The target was a Nitrososphaerota metal-dependent protease of the PAD1/JAB1 superfamily, or possibly one domain of it: MNILVLGGNTRELLSSHAAASEPHESCALLFGDEQEDRTVVREVYPARNADESPVSFSISPEELIRGYVKAGEMGLDVVGIFHSHPSSEAAPSGKDRQYMITNPVPWLIYSGIDGSFRAYILDGDIAEIRVC

The starting binder was a nanobody of 118 residues: QVQLVETGGGLVQAGGSLRLSCATSGFSISFLEMGWYRQAPGKERELVASIDRKGRTTYADSVKGRFTISRDNAKNTISLEMNSLKPDDTAVYYCNILFPFSPGALNWGQGTQVTVSS

Here is the predicted structure of the unmutated complex.
Amino acid sequence: MNILVLGGNTRELLSSHAAASEPHESCALLFGDEQEDRTVVREVYPARNADESPVSFSISPEELIRGYVKAGEMGLDVVGIFHSHPSSEAAPSGKDRQYMITNPVPWLIYSGIDGSFRAYILDGDIAEIRVC
Amino acid sequence: QVQLVETGGGLVQAGGSLRLSCATSGFSISFLEMGWYRQAPGKERELVASIDRKGRTTYADSVKGRFTISRDNAKNTISLEMNSLKPDDTAVYYCNILFPFSPGALNWGQGTQVTVSS
Repeated sequence: MNILVLGGNTRELLSSHAAASEPHESCALLFGDEQEDRTVVREVYPARNADESPVSFSISPEELIRGYVKAGEMGLDVVGIFHSHPSSEAAPSGKDRQYMITNPVPWLIYSGIDGSFRAYILDGDIAEIRVC
Repeated sequence: QVQLVETGGGLVQAGGSLRLSCATSGFSISFLEMGWYRQAPGKERELVASIDRKGRTTYADSVKGRFTISRDNAKNTISLEMNSLKPDDTAVYYCNILFPFSPGALNWGQGTQVTVSS
């Protein structure tokens, strides 16, 4: 089981990004490093929710390209993806599950209701991991 | 203005070879995973081969040992060398970015037709 370590002011940056995006879902790429038993987030790359929706998100291909290039230029990997649920709990939706199937990296979800951050990976099935 | 242009298709006899090329513009492929896909008439588009930013490759079982994907970051291109072609390889071939987080890359190109006759 992996641990997701949120370095520096990552929580503040993401919660502020989520608040600024309401009533829409917010999203971001998480840059950092995978280590032996943990994933360490070192930078947040905020992204625009191209869906402009309170219940779904997408990131345009052009913005994804810019994000991956930026991570590589910084000597980091894209190690996870963040999105917020303005009006529901921090748990993956059916749509979230579809995207998780193709990506073993952590999915970090923030709830606008209770301010919680929860993280998940797909390991045979959806599994919650510890957020530090 | 992301563009993907596939070339190199054609008509070839079974057992023959072709080399496909994908020219990309509007972005650098250096840090991206890229793939070749194909779509035969009446079938869904399928991933044939992929290559990540470090040069690691994957192949569909139906083409392993016959097809080779490669990248040239300086020319901003990817290629697919196809050997020992079979009639079942007949399809339109497309390249694209392989995004695990997105429902797909935008703006599929026109593709390049590969026709393998018996």

The site centred on a target helix bearing P61, L64, I65, Y68, V69, G72 and E73, with D77, I81 and N103 nearby. From the binder's CDR1, F27 lay against I65, F31 against V69, G72 and E73, and L32 against Y68. R53 in CDR2 formed a salt bridge with target D77, while I97, F99, F101 and L106 in CDR3 supplied further nonpolar contact. Both chains are numbered sequentially, without an antibody numbering scheme. All structures and binding outcomes described here were computed rather than measured. Each mutant was built on and compared with the template, the best design up to that point.

The mutant L32W/F99L/P100L was a poorer predicted binder than the starting design. In the template, L32 rested on target Y68, F99 covered L64 and I65, and P100 only grazed Y68, T102 and N103. The mutant could not be placed reliably on the target. Tryptophan may have been too bulky beside Y68, but the three changes could not be separated.

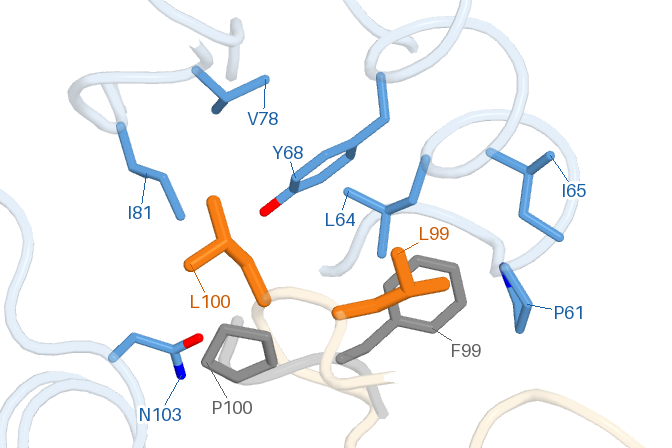
P100L and F99L near target L64, I65 and Y68, with old side chains in gray, new ones in orange and target residues in blue. In every panel, a dashed line is a polar contact in that particular model; the description keeps to bonds found in a majority of the models.

With F31Y/L106G, computed binding stayed about level. The tyrosine kept the phenylalanine's contacts with target V69 and G72, though not with E73, and the glycine gave up the leucine's contact with P61. Either these contacts mattered little or the changes offset each other, and the template was retained.

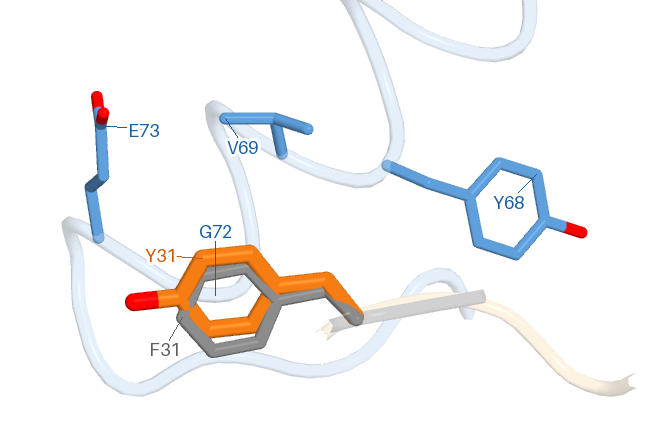
F31Y beside target V69, G72 and E73.

S28F/F101S lowered computed binding. S28 had merely brushed target V69, whereas F101 had packed against Y68, I81 and N103. No dependable pose emerged for the mutant. Replacing a large hydrophobic side chain with a small polar one plausibly left that surface uncovered, although the new bulk at position 28 may also have contributed.

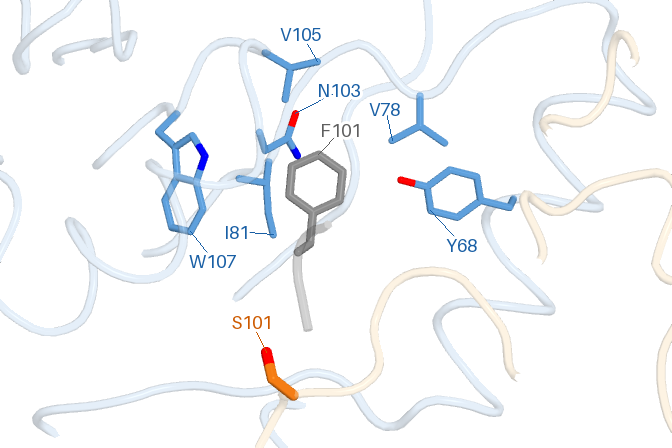
F101S near target Y68, I81 and N103, with the mutant laid onto the template's pose.

Computed binding went up with F31Y/R53K, which became the template. Y31 covered target V69, G72 and E73 as phenylalanine had, and the lysine, also positively charged, preserved the salt bridge to D77. Elsewhere, binder V2 reached target I65 and binder F101 left Y68. Such similar contacts did not explain the gain.

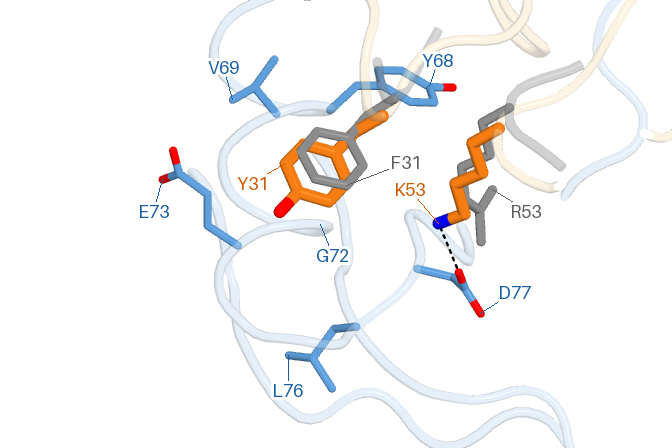
F31Y and R53K with target V69, G72, E73 and D77.

F27Y/K53A gave a poorer predicted binder. Either aromatic residue at position 27 sat on target I65, but alanine at 53 made no lasting contact where lysine had paired with D77. The missing salt bridge was the likelier cause, though a cost from the added hydroxyl could not be excluded.

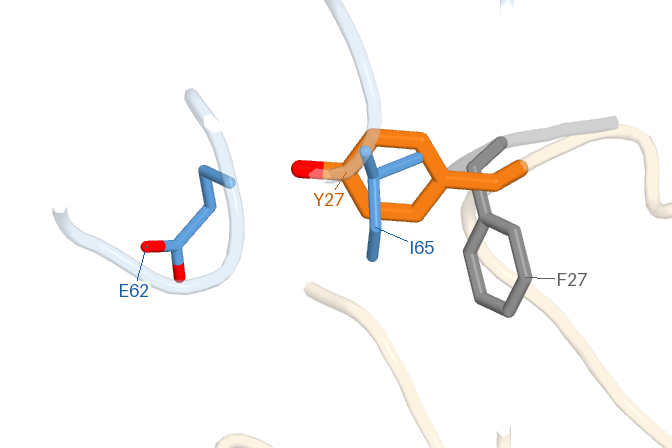
F27Y next to target E62 and I65.

For Y31F/I97K/P100I, computed binding fell steeply. The template had Y31 on target V69, G72 and E73, I97 on I65 and P100 on Y68, while the mutant had no credible placement. Phenylalanine at 31 had already been accommodated in the starting design, so suspicion fell more on the charge introduced against nonpolar I65, or on the β-branched residue replacing proline.

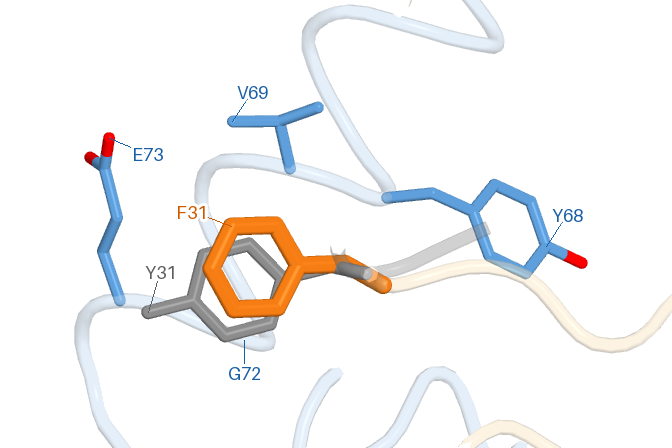
Y31F beside target Y68, V69, G72 and E73.

K54Y/P100L/F101L was a better predicted binder and was carried forward. Y54 hydrogen-bonded to target D77, where K54 had made no stable contact. Position 100 moved from Y68 to L64 and gained a backbone hydrogen bond to N103. At 101, leucine retained the phenylalanine's packing on F57, L64 and W107, exchanged that on I81 and N103 for S58 and I59, and made backbone hydrogen bonds to T102 as well as N103. Binder K53 also bonded to the backbone of target L76, and binder P103 met target T102. Removing the proline may have let CDR3 settle more closely, but no single change could be credited.

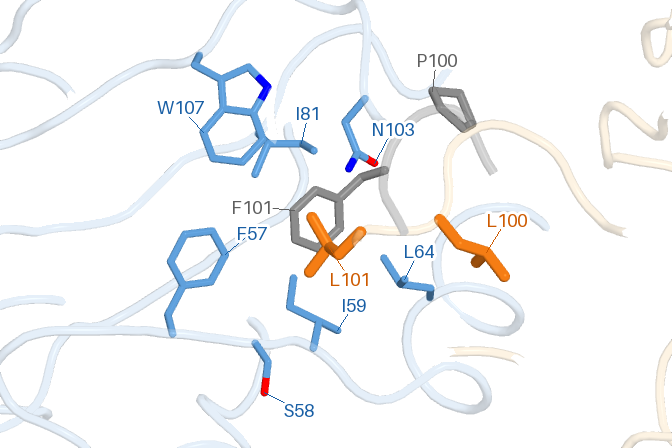
F101L and P100L among target F57, I59, L64, N103 and W107.

Y54F/F99L brought computed binding down. Without the hydroxyl, residue 54 lost its hydrogen bond to target D77 and had no other steady partner, and binder K53 released the L76 backbone. F99 had made a backbone hydrogen bond to target Y68 and touched P104, whereas leucine packed on L64 and Y68. The new nonpolar contacts apparently did not make up for the lost hydrogen bonds.

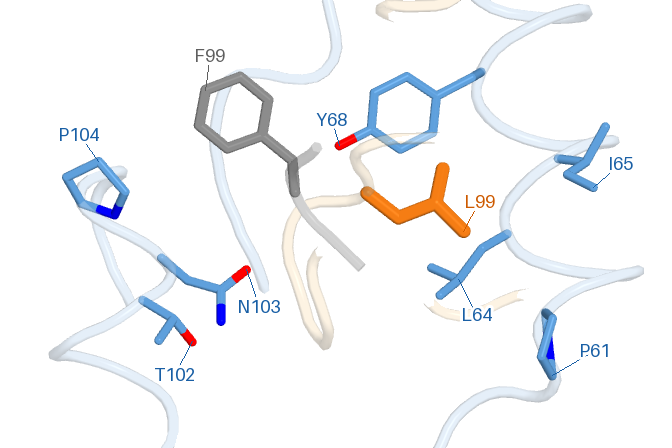
F99L near target L64, Y68 and P104.

The mutant F99N/L106F was a poorer predicted binder. Asparagine kept the backbone bond to target Y68 but not the packing on P104, and phenylalanine at 106 failed to hold the leucine's contact with P61. Binder L101 also slipped from target I59 and W107 towards I81. Since losing the P61 contact had been tolerated in F31Y/L106G, this disturbance of the loop may have mattered more.

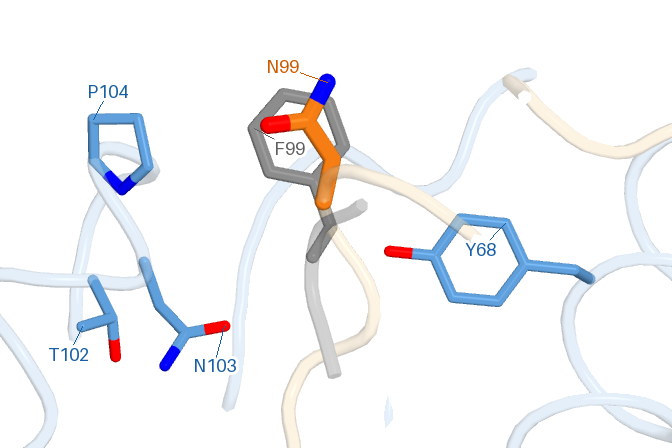
F99N near target Y68, N103 and P104.

K53Y/F99W/P103S caused a large drop in computed binding, and its pose was too uncertain to interpret. In the template, K53 had engaged target L76 and D77, F99 had contacted Y68 and P104, and P103 had leaned on T102. Tyrosine could not supply the charge for the salt bridge, and tryptophan may have crowded the loop, but neither effect was isolated.

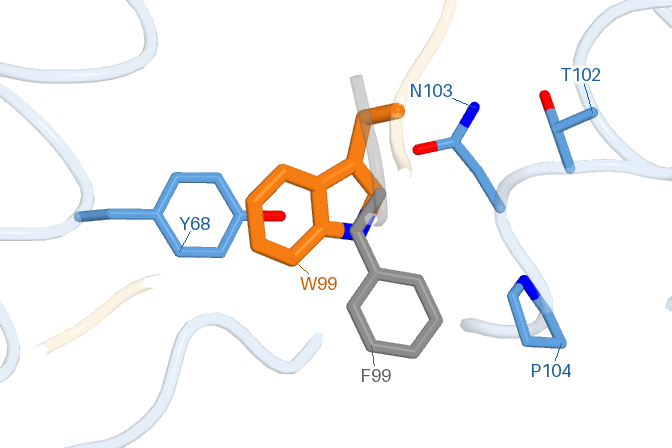
F99W near target Y68, T102 and P104.

With F99P/P103D, computed binding rose, and this mutant took over as the template. P99 packed directly on target Y68 in place of the phenylalanine's backbone bond and P104 contact. D103 gave up the proline's contact with target T102 and lay at the edge of K95 and Y99. Binder L100 reached target P61, and L101 traded its backbone bond to N103 for a main-chain pairing with I59, while K53 lost its bond to L76. Proline at 99 may have stiffened CDR3 in a suitable shape, and aspartate offered a charge complementary to K95.

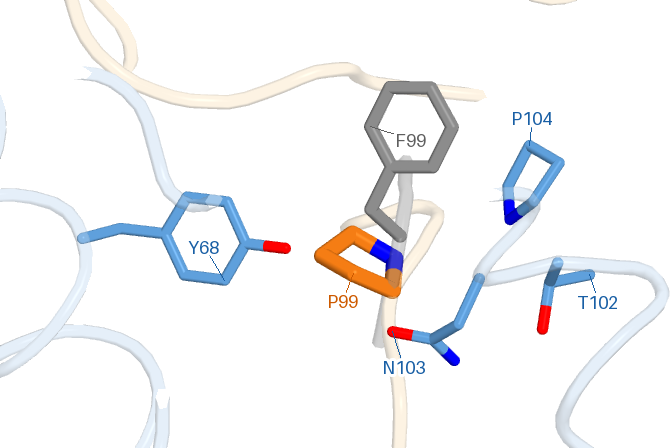
F99P beside target Y68, N103 and P104.

L32E/L101I was a much poorer predicted binder, with no trustworthy pose. L32 had covered target I65 and Y68, and L101 had paired with the I59 backbone while nestling among I59, I81, Y99, N103 and W107. A carboxylate would suit the first surface badly, and the earlier branching of isoleucine might fit the second less well. Either could have accounted for the loss.

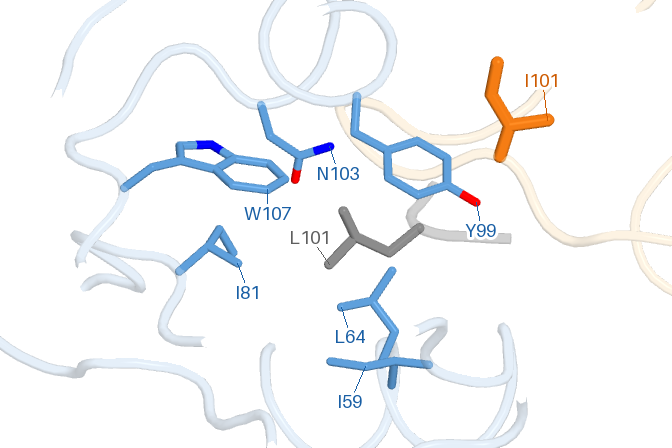
L101I among target I59, I81, Y99 and W107, with the mutant superimposed on the template's pose.

Computed binding went up for L32I/E33P, and both changes were kept. Isoleucine preserved the leucine's packing on target I65 and Y68, and proline added contact with Y68 where glutamate had found no regular partner. Binder K53 regained the L76 backbone, Y54 packed on D77 and I97 reached P61, although V2 left I65. A more continuous nonpolar surface around Y68 was a reasonable explanation.

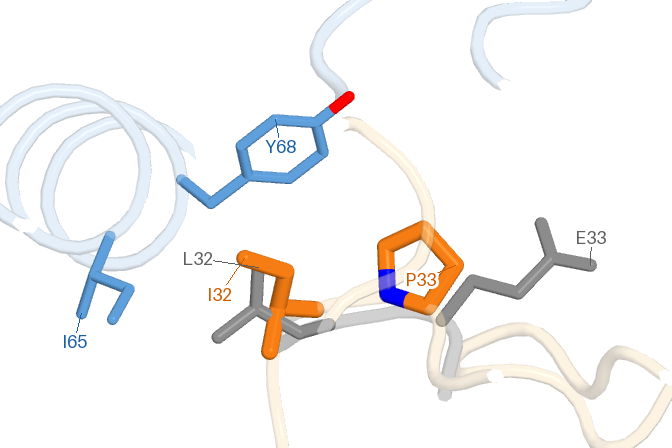
L32I and E33P against target I65 and Y68.

Y54N/L101F/D103G sent computed binding sharply down, and the pose shifted. The shorter asparagine lost the tyrosine's hold on target D77. Glycine removed the salt bridge to target K95 and the hydrogen bond to Y99 that D103 made in this template. F101 still touched L64, I81, Y99 and W107, but lost F57, N103 and I59, including the main-chain pairing. Binder I97 also came away from P61 and I65. Weakening several anchors together probably allowed the shift.

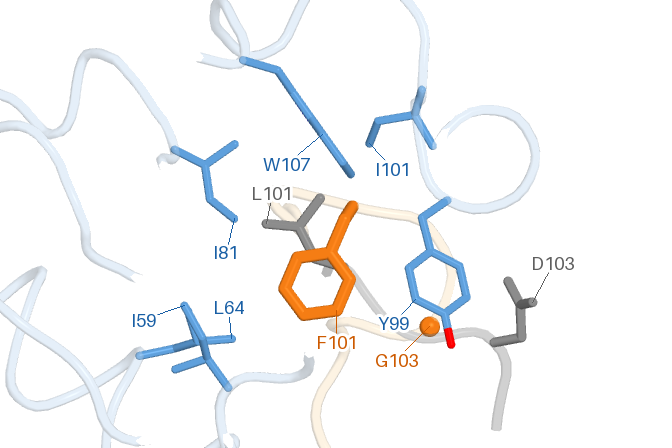
L101F and D103G near target I59, I81, Y99 and W107, with the template laid onto the mutant's pose.

P99Y/L100T/S102V produced a far poorer predicted binder. Tyrosine at 99 kept the contact with target Y68 and added N103, and valine packed on S58, I59 and S60, in a region serine had only skimmed. Threonine retained the backbone bond to N103 but lost P61. Binder L101 left target L64, and the hydrogen bonds from binder L98 to target T102 and from binder D103 to target Y99 disappeared. The added packing seemingly came at the expense of the loop's overall fit.

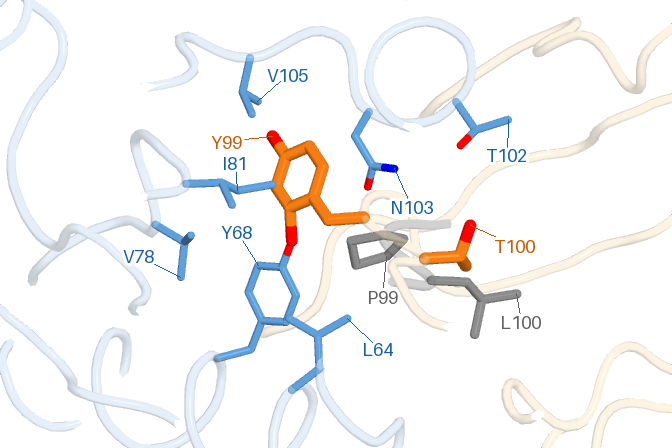
P99Y and L100T near target L64, Y68, T102 and N103.

The best design was therefore the L32I/E33P mutant, which carried F31Y/L32I/E33P/R53K/K54Y/F99P/P100L/F101L/P103D relative to the start. It was a far better predicted binder than the starting nanobody, and its interface was modelled with confidence.

Its sequence was: QVQLVETGGGLVQAGGSLRLSCATSGFSISYIPMGWYRQAPGKERELVASIDKYGRTTYADSVKGRFTISRDNAKNTISLEMNSLKPDDTAVYYCNILPLLSDGALNWGQGTQVTVSS

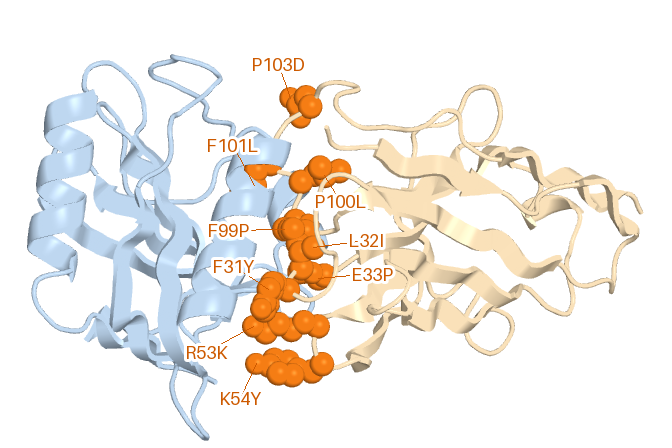
The whole final complex, with the target in pale blue, the binder in pale orange and side chains differing from the start as orange spheres.

Overall, the predictions favored nonpolar cover for the target helix, with aromatics at binder positions 27 and 31 over I65 and V69, and compact I32, P33, I97 and P99 around I65 and Y68. In CDR3, they favored leucine at 100 against target P61 and leucine at 101 among F57, I59, L64, I81, Y99 and W107, supported by backbone hydrogen bonds to I59, T102 and N103. At the polar margins, target D77 was best matched by a positive residue at 53 and a hydrogen-bonding tyrosine at 54, and target K95 and Y99 by aspartate at 103. The predictions disfavored mutants that put charge at 32 or 97, stripped away these polar partners, placed tryptophan at 32 or 99, or replaced leucine at 100 or 101. Because every mutant combined changes, these preferences remained inferences about individual positions.